Changing a nanobody's side chains against a Paenibacillus helix-turn-helix protein

The target was a helix-turn-helix conjugative transposon-like domain-containing protein from Paenibacillus.

Target sequence: MEKKVPQISLSEDEFIELLLLARQNNKEATLRLIQHFEDDILYLSKFINMPSEDAVQSIKLELLQLIKHGSYGCITSD

Starting nanobody, numbered sequentially along the chain: QVQLVETGGGLVQAGGSLRLSCVASGGLSSLSVVGWFRQAPGKERDFVAGIIVSVDFPYYQDSVKGRFTISRDNAKNTVYLQMNSLKPEDTAVYYCKARLRSGYNPDETYEVWGRGTLVTVSS

All structures and binding outcomes here were computed predictions, and none was measured.

With I52L and Y59S in CDR2 and Y104F in CDR3, predicted binding came out weaker than for the starting nanobody, which remained the template, the best design so far. Y59 had rested against the target's I48, S58, I59 and E62 and hydrogen bonded to S58. Serine kept none of this, and the salt bridge from framework K65 to the target's E62 also disappeared. L52 lost touch with the target's F37, while position 104 hardly participated before or after. Losing the tyrosine at 59 was a plausible cause, though this step did not isolate it.

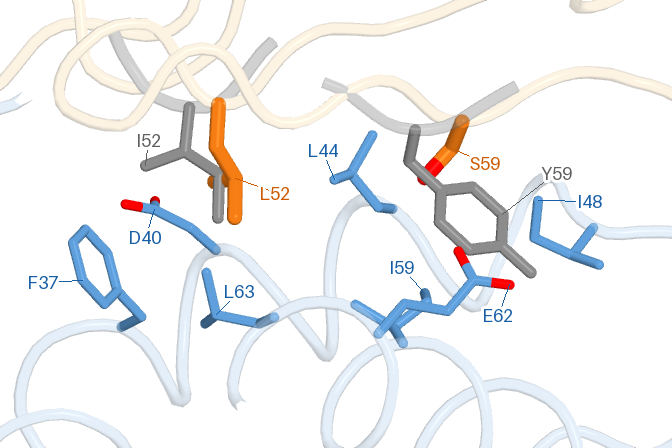
Y59S and I52L near the target's F37, L44, I48 and E62, with old side chains in gray, new ones in orange and target residues in blue. Throughout, dashed lines are the polar contacts of just the one model drawn; the description keeps to bonds found in a majority of the models.

In the predictions, V33Y in CDR1 with D56V and Y59Q in CDR2 seemed highly unfavorable to binding, and the template stayed. V33 had packed against the target's D40, Y43 and L44, D56 against its C74, and Y59 against the patch around its S58. The variant could not be placed on the target with confidence, so there were no new contacts to interpret.

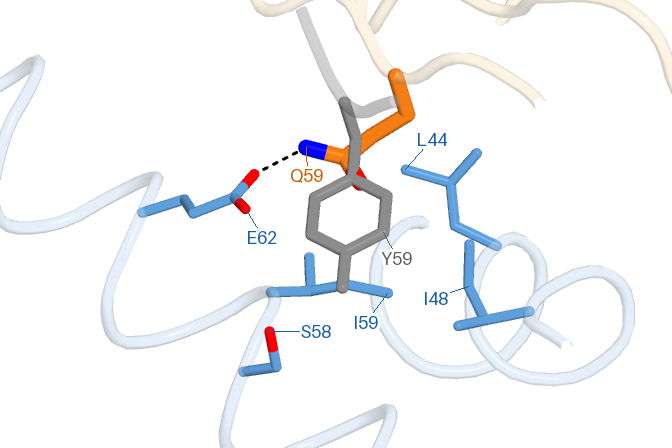
Y59Q with the target's L44, I48, S58, I59 and E62.

Our model estimated that E111L, in CDR3, diminished binding, so it was dropped. The glutamate had both touched and hydrogen bonded to the target's Y43, whereas leucine made no lasting contact. A carboxylate can accept a hydrogen bond from a tyrosine hydroxyl and leucine cannot, which suggested a preference for a polar partner here.

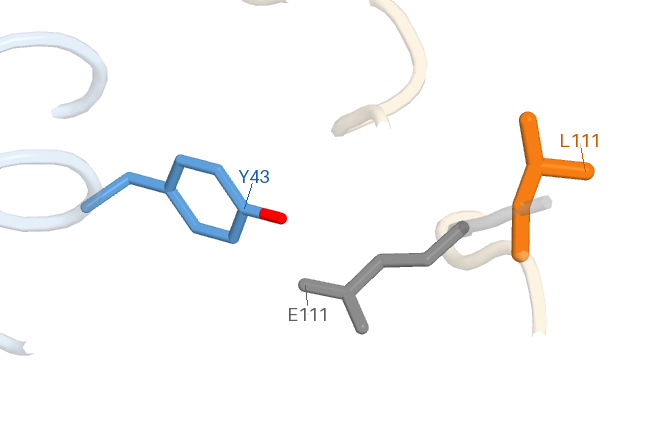
E111L beside the target's Y43.

Here's what V33Y alone did to the binder: it lowered predicted affinity, and it was set aside. The tyrosine still met the target's Y43 and L44 but lost D40. The nanobody also shifted, and its I52 came away from the target's L44. The ring was probably too bulky for a space that valine had filled comfortably.

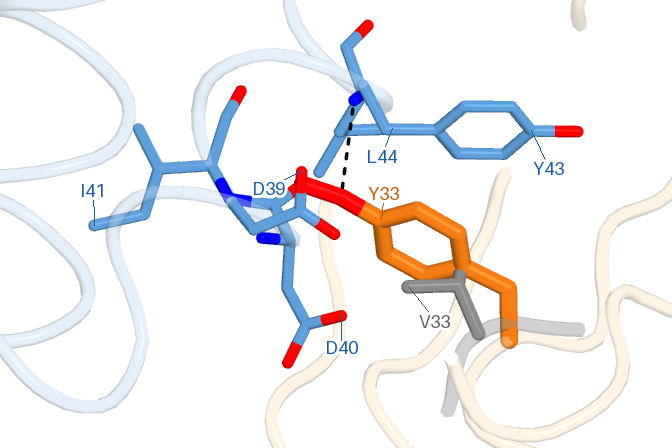
V33Y among the target's D40, Y43 and L44.

The predicted effect of I52F, S54D and V55M, all in CDR2, was that binding got stronger, and this design became the template. V55 had reached only the target's F37, but the longer methionine also reached F15, L63 and L66, a hydrophobic cluster well suited to its nonpolar chain. F52 lay against the target's F37, D40 and I41, and D54 settled against F37, which serine had only grazed. The binder's S32 also gained a hydrogen bond to the target's D40. Better burial of nonpolar surface may have helped, but the credit belonged to the three substitutions together.

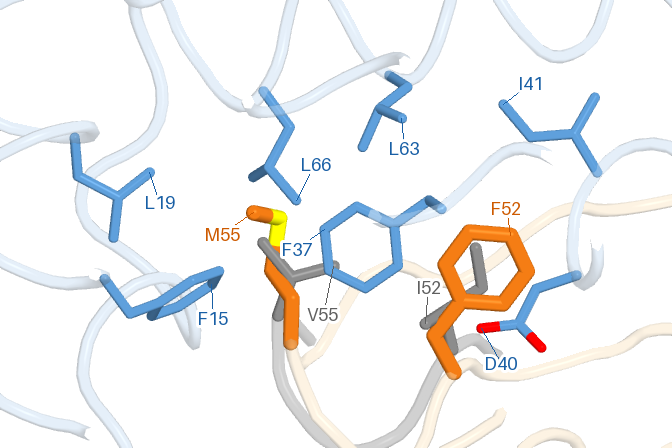
V55M and I52F with the target's F15, F37, D40, I41, L63 and L66.

With M55T, computed binding came out far weaker than for the template, so methionine stayed. Threonine still touched the target's F15 and F37 but fell short of L63 and L66. It probably left the hydrophobic pocket partly empty while bringing a hydroxyl into oily surroundings.

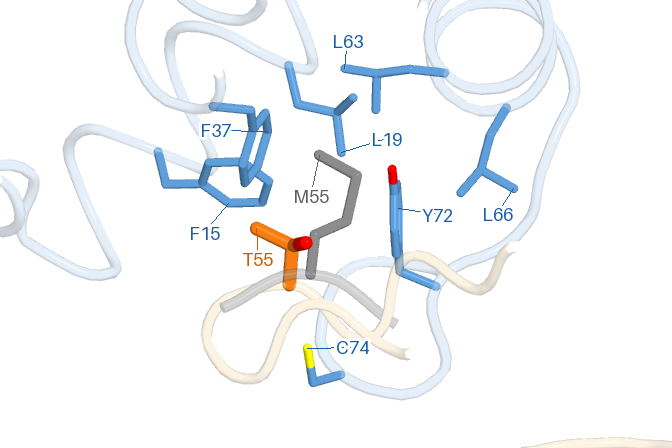
M55T with the target's F15, F37, L63 and L66.

When placed in the template, the CDR3 substitution R99G seemed unfavorable to modelled binding and was not kept. Arginine had formed a salt bridge with the target's D40 and lain against its Y43. Glycine, lacking a side chain, could do neither. The binder shifted, and its E111 lost the hydrogen bond to Y43, so the arginine may also have steadied its neighbors.

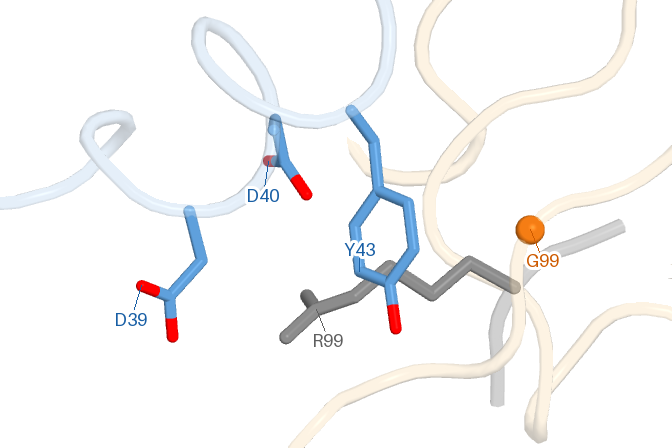
R99G near the target's D39, D40 and Y43.

Our model estimated that D54E boosted binding, and it joined the template. Aspartate had contacted only the target's F37. Glutamate added packing against F15 and H36 and a hydrogen bond to H36, while the binder's F52 picked up the target's L44. With the charge unchanged, the benefit probably came from reach, as one extra methylene brought the carboxylate to the histidine.

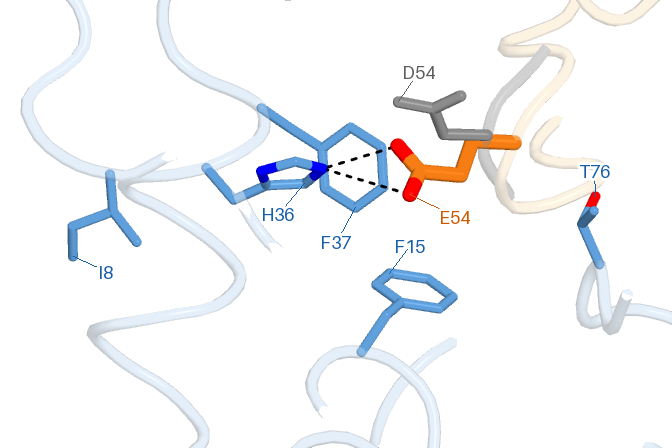
D54E with the target's F15, H36 and F37.

Here's what V33N, P58V and R99K did together: they lowered predicted affinity, leaving the template unchanged. Lysine preserved the salt bridge to the target's D40 and the contact with Y43, and CDR2 position 58 only brushed the target's E62 either way. N33 kept Y43 but lost D40, and the binder moved. Keeping a positive charge at 99 was not enough in this combination, though no one substitution could be blamed.

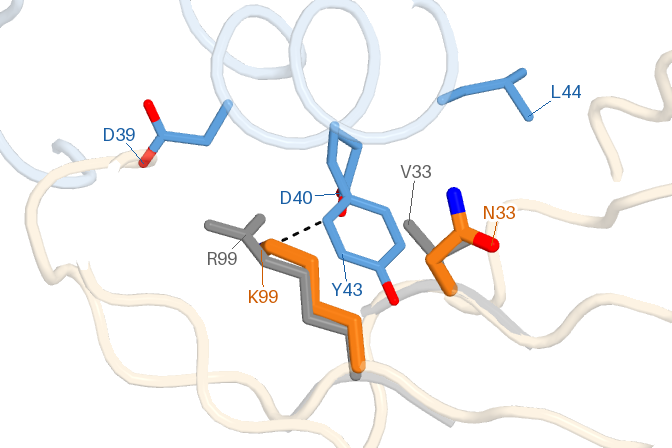
R99K and V33N with the target's D39, D40, Y43 and L44.

The expected effect of S32I in CDR1, M55R in CDR2 and T109S in CDR3 was much weaker binding, and none was retained. Arginine gave up the target's L63, L66 and I67, instead forming a salt bridge with E12 and a hydrogen bond to the L10 backbone, while touching F15, F37 and Y72. The binder shifted, and its E54 lost the target's F15 and H36. Isoleucine could not replace serine's hydrogen bond to the target's D40, and position 109 lost only a faint contact. The new polar bonds apparently did not repay these combined losses.

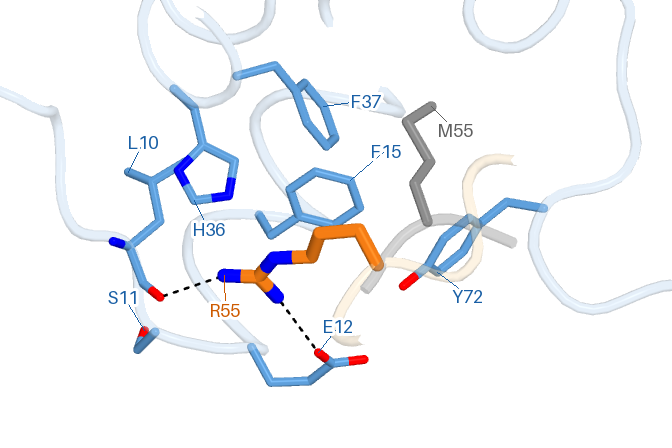
M55R with the target's L10, E12, F15, F37 and Y72.

With M55I, predicted binding came out stronger than for the template, and isoleucine was carried forward. It packed against the target's F15, F37, L63 and L66, as methionine had, but no longer reached I67. The contacts alone did not explain the gain. One possibility was that the stiffer, branched side chain filled the pocket while giving up less freedom of movement.

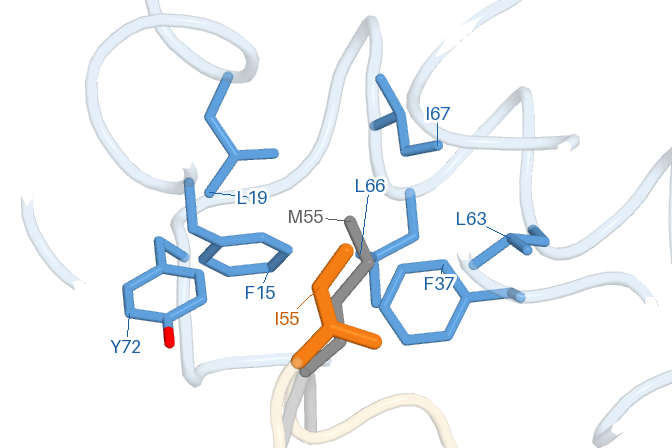
M55I among the target's F15, F37, L63, L66 and I67.

S29D in CDR1 with D107Y and E111D in CDR3 seemed inconsequential for computed binding, so the template stood. Position 29 stayed clear of the target, while Y107 found a new contact with its P6. D111 touched the target's Y43, as E111 did in this template, and added a hydrogen bond to it. These additions brought no evident net benefit.

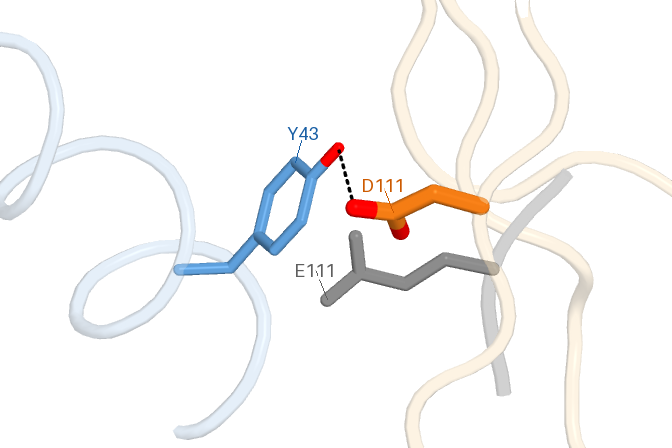
E111D beside the target's Y43.

Our model estimated that D107Y alone did not appreciably change binding, and it was not adopted. Aspartate had made no stable contact, and tyrosine merely grazed the target's K4. The P6 contact of the previous step did not recur, suggesting that this position lay outside the working interface.

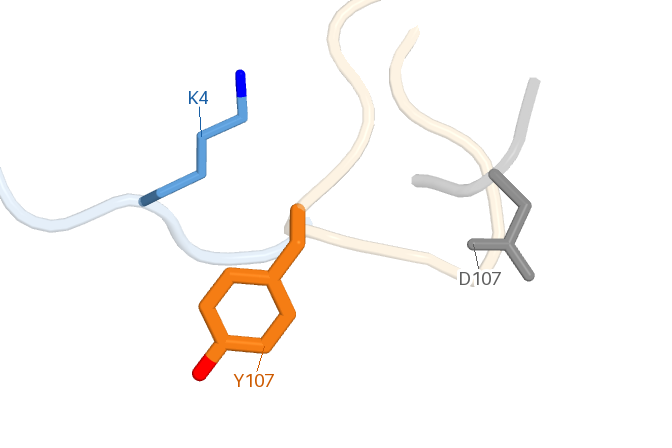
D107Y near the target's K4, with the old binder laid onto the new pose.

Here's what E111D did by itself: it kept predicted affinity about the same, so glutamate remained. Aspartate again packed against the target's Y43 and hydrogen bonded to it. Considered alongside the earlier leucine, this suggested that either acidic side chain could maintain a useful contact with the tyrosine.

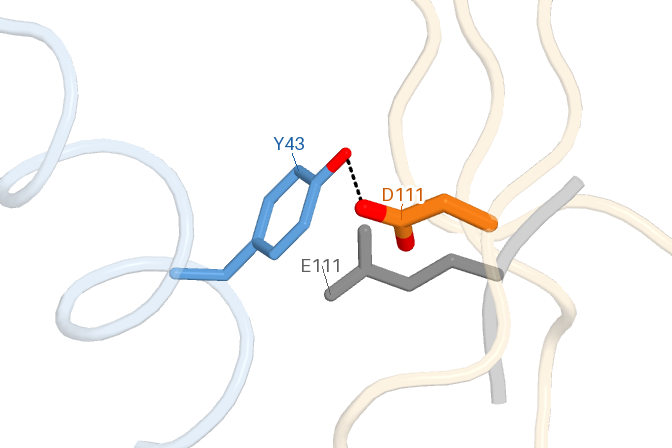
E111D and the target's Y43.

The modelled effect of S32K, P58T and D107Y was that binding got neither stronger nor weaker, and the template was retained. Lysine replaced serine's hydrogen bond to the target's D40 with a salt bridge and some packing. T58 only skimmed the target's E62, and Y107 had no consistent partner. The new charge pair may have been worth little more than the old bond, since charges near water are costly to desolvate.

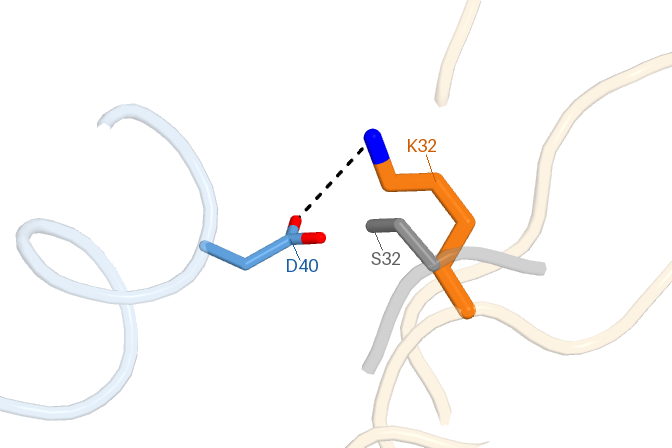
S32K beside the target's D40.

With I55F, predicted binding came out far weaker than for the template, and isoleucine stayed. Phenylalanine kept all of isoleucine's partners and added the target's L19 and I67, although the binder's E54 lost its contact with F15. Touching more residues did not mean fitting better. The large, rigid ring may have crowded the pocket and disturbed the loop beside it.

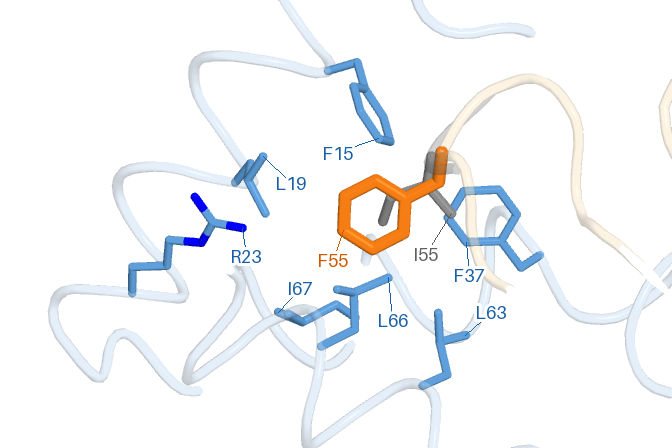
I55F among the target's F15, L19, F37, L63, L66 and I67.

Placed in the current template, R99G seemed strongly unfavorable to predicted binding and was again discarded. The salt bridge to the target's D40 vanished, and only a glancing contact with Y43 remained. The CDR2 changes made since its earlier appearance had evidently not made the arginine dispensable, though the contacts did not show why the penalty was larger.

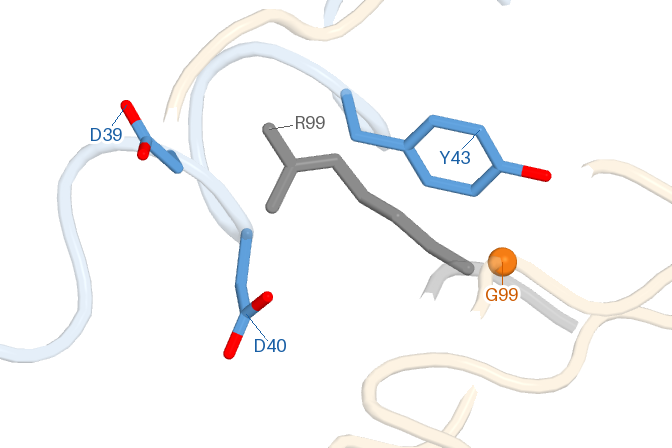
R99G with the target's D39, D40 and Y43.

Our model estimated that K97Y, R99W and S102H, all in CDR3, diminished binding, so they were left out. Tryptophan packed against the target's D40 and Y43 and hydrogen bonded to D40, while the binder's R101 took over the salt bridge. In CDR1, however, S32 lost its bond to D40 and V33 lost Y43. Position 97 remained marginal and 102 made no regular contact. The bulkier residues may have unsettled CDR1, but their separate effects were unresolved.

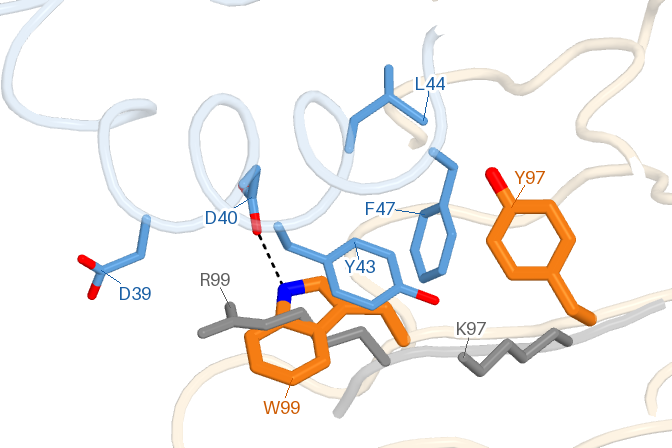
R99W and K97Y near the target's D40, Y43, L44 and F47.

Here's what the CDR2 substitution F57D did to the binder: it lowered predicted affinity and was not kept. The phenyl ring had covered the target's I59, E62, L63 and L66, while aspartate touched only the two leucines. A small negative side chain was probably a poor match for a largely nonpolar helix face that also carried an acidic E62.

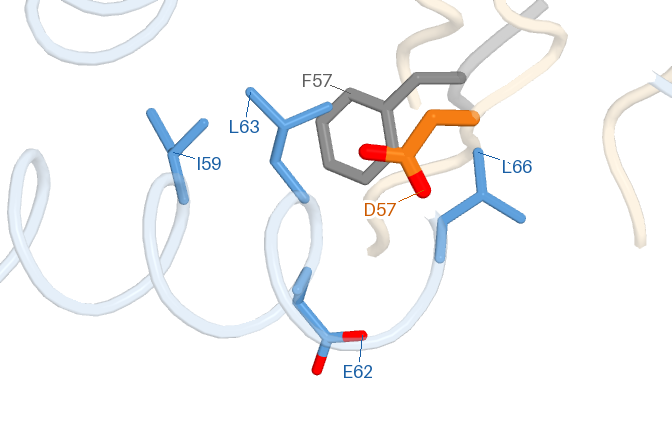
F57D with the target's I59, E62, L63 and L66.

The best design overall carried I52F, S54E (by way of aspartate) and V55I (by way of methionine), all in CDR2. It was predicted to bind far better than the starting nanobody, with a confidently modelled interface.

Final sequence: QVQLVETGGGLVQAGGSLRLSCVASGGLSSLSVVGWFRQAPGKERDFVAGIFVEIDFPYYQDSVKGRFTISRDNAKNTVYLQMNSLKPEDTAVYYCKARLRSGYNPDETYEVWGRGTLVTVSS

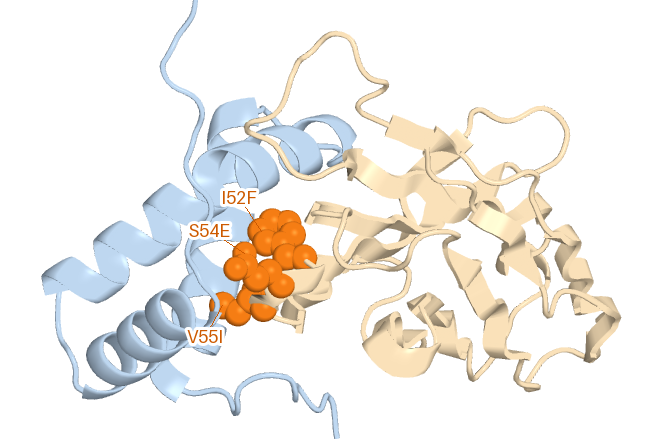
The whole final complex, with the target in pale blue, the binder in pale orange and side chains that differ from the start as orange spheres.

Above all, the predictions favored a well-fitted nonpolar side chain at binder position 55, in the pocket formed by the target's F15, F37, L63 and L66. Isoleucine did best, followed by methionine. Next to it they favored glutamate at 54, long enough to reach the target's H36, and phenylalanine at 57 over its I59, L63 and L66. The retained F52 and Y59 spread this surface toward the target's L44 and I48, although neither was tested alone. The binder's framework F37 and F47 both met the target's F47, and its K65 paired with the target's E62.

Around the target's D40 and Y43, the predictions favored arginine at 99, a compact valine at 33 and either acidic residue at 111. Serine at 32, or lysine in one combination, gave D40 another polar partner. The substitutions to avoid were threonine or phenylalanine at 55, aspartate at 57, tyrosine at 33, glycine at 99 and leucine at 111. Combinations that put arginine at 55 or removed the tyrosine at 59 also fared poorly, and a ring at the outlying position 107 brought no predicted gain.